# Reading an antibody interface on a DUF1398 protein

The surface covered by this antibody Fv had two faces. A largely hydrophobic helix and its neighbouring loops lay under the heavy chain, while a patch rich in arginines and acidic residues lay under the light chain. Both belonged to a DUF1398 domain-containing protein from Hyphomicrobiales.

Target sequence: MNTATIAECMTASFADTPFPLVVQKLAGAGVVSYRTDLMALRNTYYDGGSESFDERVPLADAPAIAATFDAGGVAETVKAIQRREIGYAEFLRRIMAAGCASYEVFFGGRKAVYVGRDGNAYVEPFPAAKT

Starting Fv: VH: QVQLQQSGAELMNPGASVKISCKSTGYSSKDFLAEWVKQRPGHGLEWMGEIALNFGIVNHNEKFKGKAIFTADASSNTAYMELSSLTSEDSAVYYCARQLGFEIYVLAYWGQGTLVTVSA VL: DVLMTQTPLSLPVSLGDQASISCRSSQTLRKSNGNARLEWYLQKPGQSPKLLIYKESNRASGVPDRVSGSGSGTDFTLKISRVEAEDLGVYYCFQNSFAPATFGGGTKLEIK

The predicted pose of the binder on its target:
Amino acid sequence: MNTATIAECMTASFADTPFPLVVQKLAGAGVVSYRTDLMALRNTYYDGGSESFDERVPLADAPAIAATFDAGGVAETVKAIQRREIGYAEFLRRIMAAGCASYEVFFGGRKAVYVGRDGNAYVEPFPAAKT
Amino acid sequence: QVQLQQSGAELMNPGASVKISCKSTGYSSKDFLAEWVKQRPGHGLEWMGEIALNFGIVNHNEKFKGKAIFTADASSNTAYMELSSLTSEDSAVYYCARQLGFEIYVLAYWGQGTLVTVSA
Amino acid sequence: DVLMTQTPLSLPVSLGDQASISCRSSQTLRKSNGNARLEWYLQKPGQSPKLLIYKESNRASGVPDRVSGSGSGTDFTLKISRVEAEDLGVYYCFQNSFAPATFGGGTKLEIK
Repeated sequence: MNTATIAECMTASFADTPFPLVVQKLAGAGVVSYRTDLMALRNTYYDGGSESFDERVPLADAPAIAATFDAGGVAETVKAIQRREIGYAEFLRRIMAAGCASYEVFFGGRKAVYVGRDGNAYVEPFPAAKT
Repeated sequence: QVQLQQSGAELMNPGASVKISCKSTGYSSKDFLAEWVKQRPGHGLEWMGEIALNFGIVNHNEKFKGKAIFTADASSNTAYMELSSLTSEDSAVYYCARQLGFEIYVLAYWGQGTLVTVSA
Repeated sequence: DVLMTQTPLSLPVSLGDQASISCRSSQTLRKSNGNARLEWYLQKPGQSPKLLIYKESNRASGVPDRVSGSGSGTDFTLKISRVEAEDLGVYYCFQNSFAPATFGGGTKLEIK
């Protein structure tokens, strides 16, 4: 994996670069999936083999993660960032306040999976061409 | 140098569908979004939406959801937009555009435009 | 949606004049990270739009120094210090801070 490109993608995300462009750039760097650990504020990126790369999520003043997972609150926050009503930092703060402990983005599966401390989950497919 | 080549002008009947293509040539990076812009005479420019050529991730302007469908063929660096249930309000020039590079998310390269005319 | 209001709609000038075009957004384009994605495009008759300015004030490659942009959250200005014939056409401001991205209504820069 091209770790310099992965680091640029983190910077770009906090500069509100659109998610589709970030995903394509990460894929071009060799990433097939990544996990954001909001409890540790770390991302882990995976290639199609056995490589992984970890980096810090630079979120200042991160809120406590709520004990109960509010899937509706996570879904509303996803809609807000898709409309670009909020930036990536605020997106992370809101899903943490809604009880999200981690999420994973799967490029081949075209989805993100948000998980709470209690193991409850919300699955968000990538925004795709509409029927 | 990057060039965007769009398909040619279309004369369409009301109620029909039309599919417009936009092929990127020159520099072969696939880490860009194809952007679609509508220009009706007297109405200026309207951003319609965008598609990532890989993975088919789409951001729509809600105004065009249901009217425009975006698709792509990453292997040929070609993006497509299909307009359905055509009316006279769909008569316009449609542009595709793309970014200069990953970090500069702007409409730096533009296709020549595709005129769609929907007969009365 | 963010409404972008351009003034004037038409700006008649003589060659060599200074021109100033205003664009206002219905809400601040500055995100909490300080970024504002405000751009200016020029469309000459029979041509595709061309990028002039991005991020409020950065000139695109090949844009002459006499073209400049400035802004303050909701109020943005494009200035041309000495209008030349190649500057004539319709100028659009464009915000890409919020989805959907939106254009202003355009300002036609034309000879008196």

Every structure was predicted, and every effect came from comparing computed interface scores, with nothing measured. H: and L: mark the antibody's heavy and light chains, each numbered sequentially, and unprefixed residues are the target's. Each design was compared with the reference, the best so far.

## 1. H:D31Y, L:S97W and L:A99D

H:D31 formed a salt bridge with K25, L:S97 grazed R84, and L:A99 rested against R83 and R84. The modelled interaction became much weaker. The tyrosine lay against Q24, K25 and G28, and the tryptophan reached D16. L:D99 kept the backbone hydrogen bond to R83 but no longer packed against R84, and H:V58 lost its backbone bond to P127. The new contacts apparently could not repay these losses.

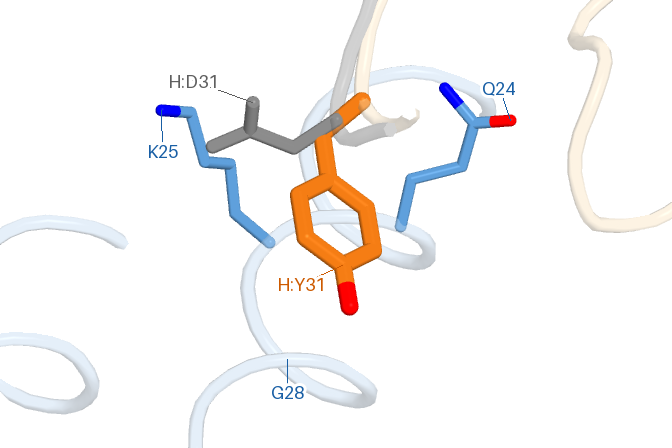
H:D31Y beside Q24, K25 and G28, with the old side chain gray, the new one orange and target residues blue. Throughout, dashed lines are the polar contacts of just the one model drawn; the text counts only contacts that most of the models share.

## 2. H:F55S and H:F102Q

H:F55 covered V23, A27 and F107, while H:F102 nestled among C9, A12, T17, L21, V22 and K25. Predicted affinity fell sharply, and the model could not place the binder reliably. Polar replacements probably left too much hydrophobic surface uncovered.

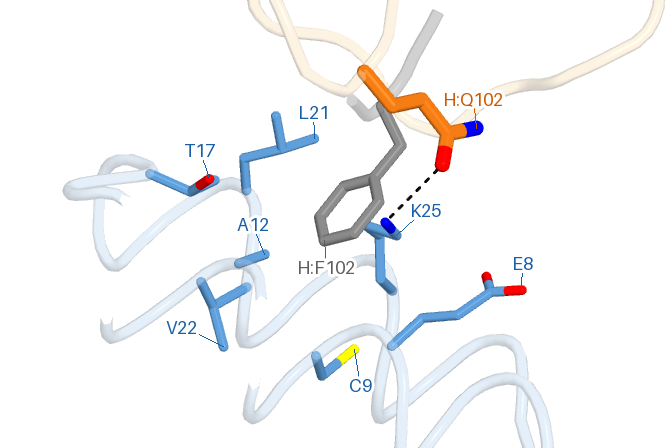
H:F102Q with C9, A12, T17, L21, V22 and K25.

## 3. H:D31K, H:F32Y and L:N96R

H:D31 paired with K25, the backbone of H:F32 bonded to Q24, and L:N96 hydrogen-bonded to R84. The result was a predicted loss. H:Y32 kept its bond and added L21, but the salt bridge vanished and L:R96 only brushed R84. Introducing positive charges near K25 and R84 may have contributed.

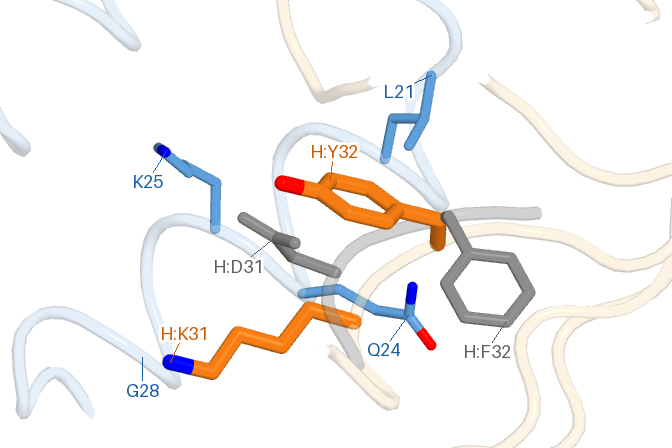
H:D31K and H:F32Y near L21, Q24 and K25.

## 4. H:L33G, H:F102L and H:Y105Q

H:L33 touched P20 and L21, H:F102 occupied its hydrophobic pocket, and H:Y105 leaned on P18. This design was expected to be a far weaker binder. No dependable binding geometry emerged, perhaps because shrinking neighbouring side chains together removed too much support.

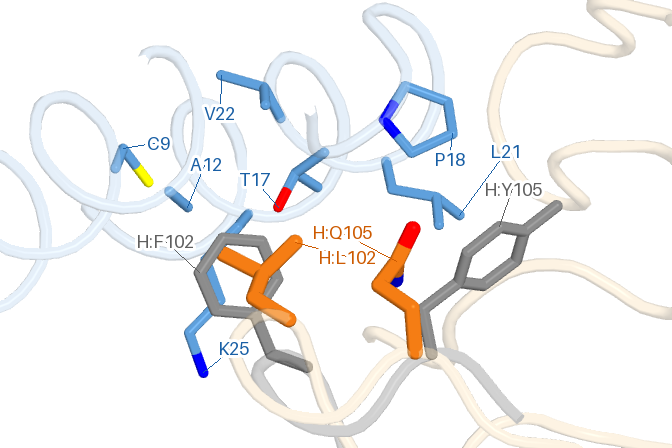
H:F102L and H:Y105Q with A12, P18, L21 and V22.

## 5. H:F102W, L:S97R and L:F98W

H:F102 reached L21 within its pocket, L:S97 skirted R84, and L:F98 lay against E85. By the score, the design was inferior. The light-chain replacements touched the same partners as before, whereas H:W102 lost L21, hinting that the larger ring fitted less well.

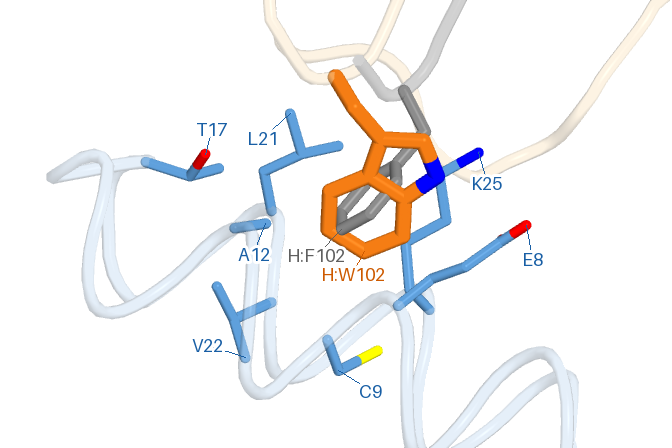
H:F102W among C9, A12, L21, V22 and K25.

## 6. H:V58W and L:K31D

H:V58 bonded backbone to backbone with P127 and touched A128 and A129, while L:K31 hydrogen-bonded to the backbone of R84. Predicted affinity dropped. H:W58 merely rested on P127, and L:D31 sat near the like-charged D16. Either the lost bonds or the repulsion could have been responsible.

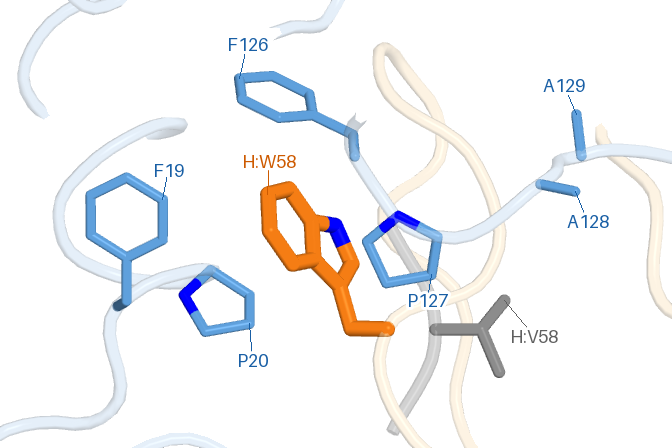
H:V58W beside P127, A128 and A129.

## 7. L:F98K and L:A99L

L:F98 contacted E85, and L:A99 met R83 and R84. The modelled interaction grew stronger, and this design became the reference. L:L99 kept the backbone bond to R83 and plausibly covered more of the arginines' aliphatic stems, while L:K98 touched them only lightly. R84 traded its bonds with L:N96 for a salt bridge to H:E50 and a hydrogen bond to H:Y105. Both had also appeared in design 6, so they alone could not explain the gain.

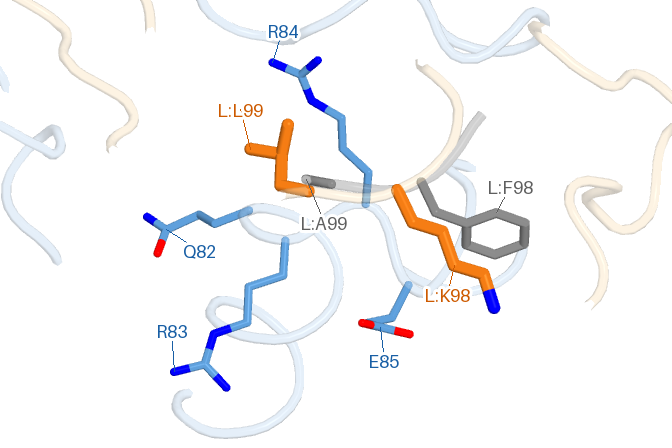
L:F98K and L:A99L with R83, R84 and E85.

## 8. H:Y105T and L:L99A

H:Y105 now touched P18, L21 and R84, and L:L99 lay along R83 and R84. A large predicted loss followed. Threonine scarcely reached L21, alanine kept the same partners with less bulk, and the H:D31 salt bridge disappeared. Thinner cover around R84 was a possible cause, though the edits could not be separated.

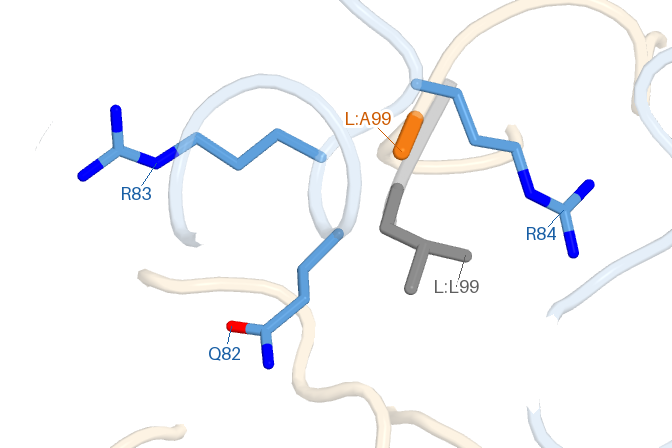
L:L99A next to Q82, R83 and R84.

## 9. H:F102Q and H:Y105P

H:F102 filled the pocket around A12, L21 and V22, and H:Y105 spanned P18 to R84. The design was far inferior by the score. Glutamine retained only K25 and a backbone bond to T17, proline touched just P18, and H:D31 let go of K25. Vacating the hydrophobic pocket was a likely cost.

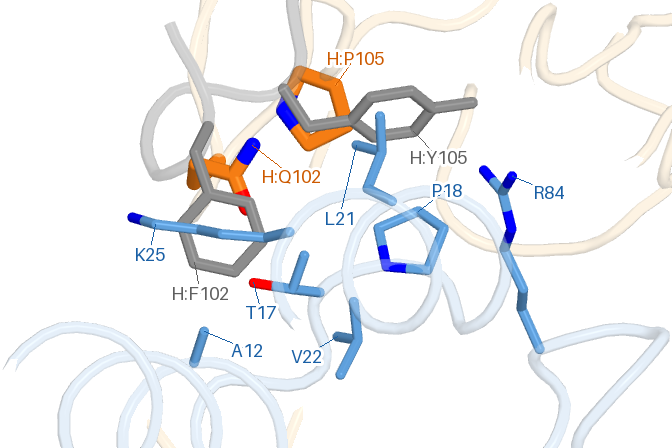
H:F102Q and H:Y105P with T17, P18, L21, K25 and R84.

## 10. H:N54L and L:S32E

H:N54 lay against Q24 and bonded to it through the backbone, while L:S32 had no stable partner. Predicted affinity rose, so both edits were carried forward. Leucine preserved the Q24 contacts, which needed no side-chain amide, and H:F55 gained a backbone bond there. L:E32 formed a salt bridge with R93, which may have outweighed its closeness to E90.

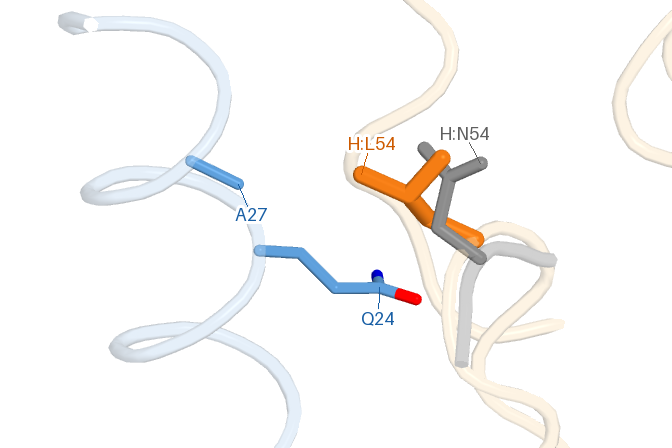
H:N54L beside Q24 and A27.

## 11. H:I57E and L:R37T

H:I57 sat on P20, F126 and P127, and L:R37 hydrogen-bonded to the backbones of A15 and D16. The modelled interaction weakened. Threonine was apparently too short to reach that loop, and glutamate lost P127 while bringing a charge onto a nonpolar patch.

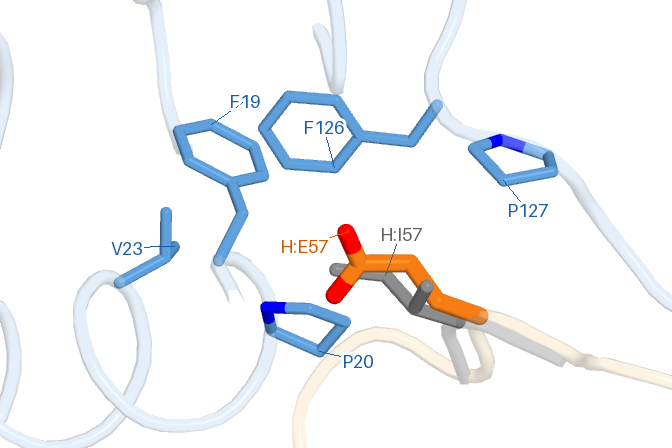
H:I57E with P20, F126 and P127.

## 12. L:S97A and L:L99M

L:S97 lay at the fringe of R84, and L:L99 pressed against R83 and R84. The pair was expected to give a weaker binder. Both replacements kept their partners, although L:N33 lost its hydrogen bond to D16. The contacts offered no clear explanation.

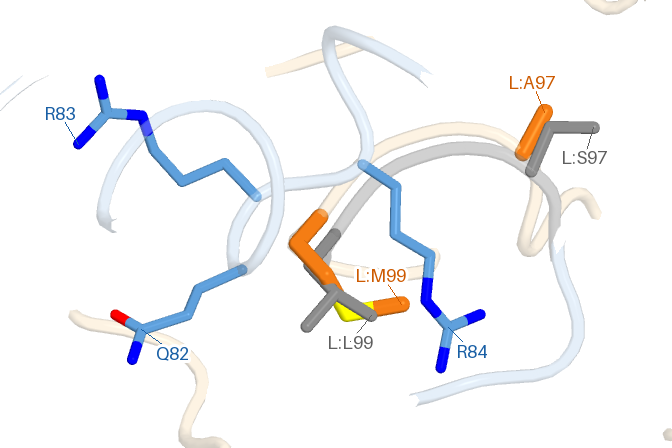
L:S97A and L:L99M near Q82, R83 and R84.

## 13. H:A52H and L:R37Y

H:A52 lightly touched P20 and Q24, and L:R37 held the backbone of A15 and D16. Predicted affinity fell steeply. Histidine settled against P20 and tyrosine bonded to A15 and D16, but the binder shifted and H:D31 lost Q24 and K25. The rings may have needed more room than the original arrangement allowed.

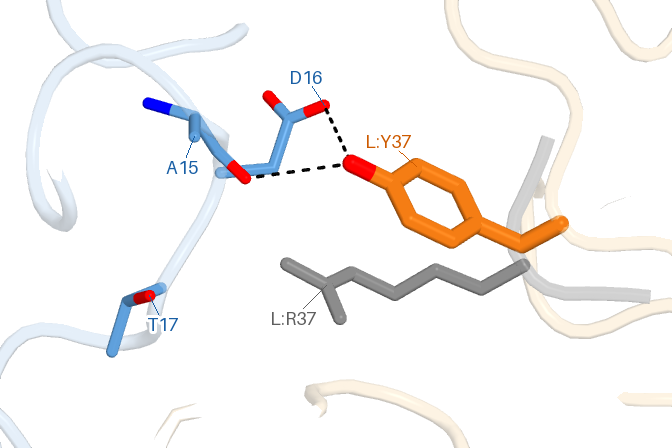
L:R37Y beside A15, D16 and T17.

## 14. H:F32Y, H:G101S and H:Y105P

H:F32 bonded to Q24 through its backbone, H:G101 made no lasting contact, and H:Y105 touched P18, L21 and R84. This design was superior by the score and became the reference. H:Y32 kept its bond, serine found no partner, and proline only grazed L21, so contacts did not account for the gain. Serine and proline may have stiffened the loop carrying H:F102. H:F32Y and H:Y105P had each appeared in an inferior design, a reminder that a combination's outcome does not judge each member.

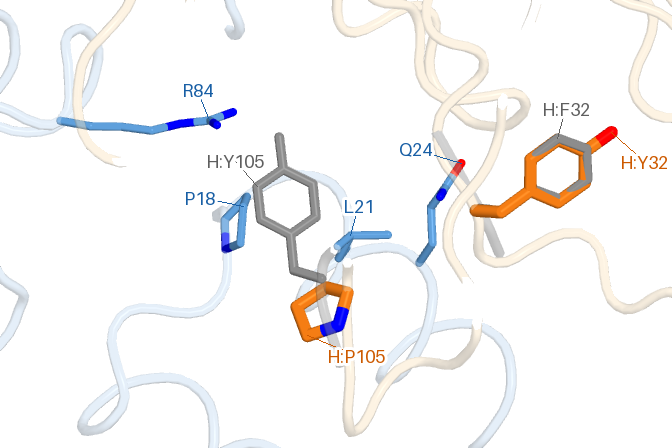
H:F32Y and H:Y105P with P18, L21, Q24 and R84.

## 15. H:L33F and H:F102Y

H:L33 rested on P20 and L21, and H:F102 reached into its pocket as far as C9 and V22. The edits brought a predicted loss. H:F33 added P18, but H:Y102 lost C9 and V22, and the K25 salt bridge broke. The hydroxyl may have been unwelcome in the nonpolar pocket.

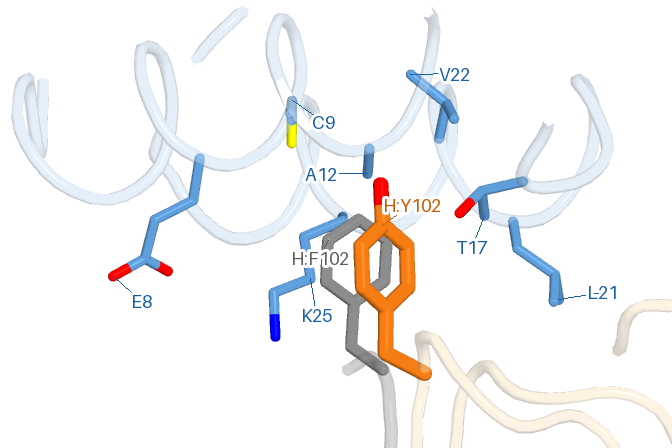
H:F102Y among C9, A12, L21, V22 and K25.

## 16. H:S29D and H:D31K

H:S29 had no consistent contact, while H:D31 touched Q24 and paired with K25. Predicted affinity was essentially unchanged, and the reference stayed. H:D29 found no partner, and H:K31 still lay against Q24 and K25, while H:F55 and H:I57 regained contacts. The salt bridge therefore seemed dispensable here, making it a doubtful explanation for earlier losses.

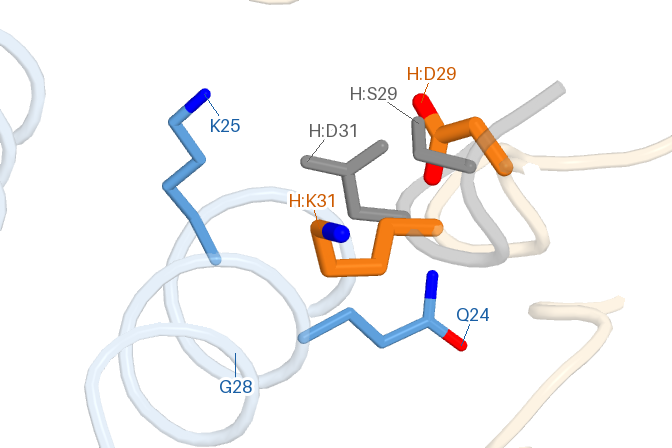
H:S29D and H:D31K near Q24, K25 and G28.

## What the predictions favored

Design 14 was the best overall, combining H:F32Y, H:N54L, H:G101S, H:Y105P, L:S32E, L:F98K and L:A99L. Its interface was modelled with confidence, and it was expected to be a much stronger binder than the starting Fv.

Final Fv: VH: QVQLQQSGAELMNPGASVKISCKSTGYSSKDYLAEWVKQRPGHGLEWMGEIALLFGIVNHNEKFKGKAIFTADASSNTAYMELSSLTSEDSAVYYCARQLSFEIPVLAYWGQGTLVTVSA VL: DVLMTQTPLSLPVSLGDQASISCRSSQTLRKENGNARLEWYLQKPGQSPKLLIYKESNRASGVPDRVSGSGSGTDFTLKISRVEAEDLGVYYCFQNSKLPATFGGGTKLEIK

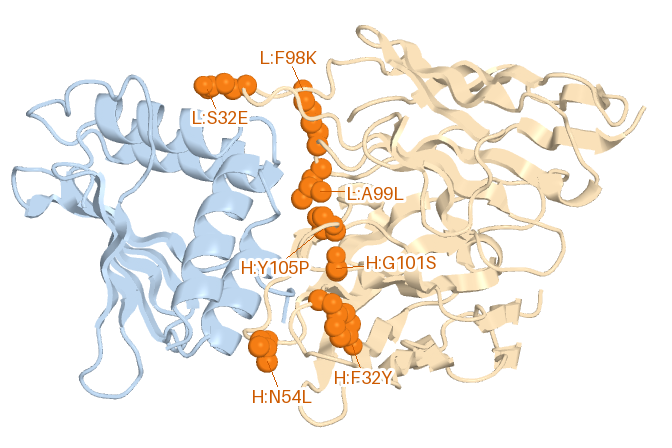
The final complex, with the target pale blue, the binder pale orange and side chains that differ from the start as orange spheres.

On the hydrophobic face, the predictions favored phenylalanine at H:102, against A12, L21 and V22. Every design replacing it fared worse, although each carried other edits. They also favored keeping nonpolar H:L33, H:F55 and H:I57 over the patch from P20 to F126, a small residue at H:52, and backbone bonds to Q24 and from H:V58 to P127. At H:105, proline could replace tyrosine in the right company.

On the charged face, they favored leucine at L:99 against R83 and R84, and long basic side chains at L:31 and L:37 to reach the target's backbone. The final model matched charges by pairing H:E50 with R84, L:E32 with R93 and L:K98 with E85.

The edits to avoid, by these predictions, were polar replacements on the hydrophobic patches, an acid beside D16, and bulky rings that came at the expense of backbone bonds or the original binding geometry.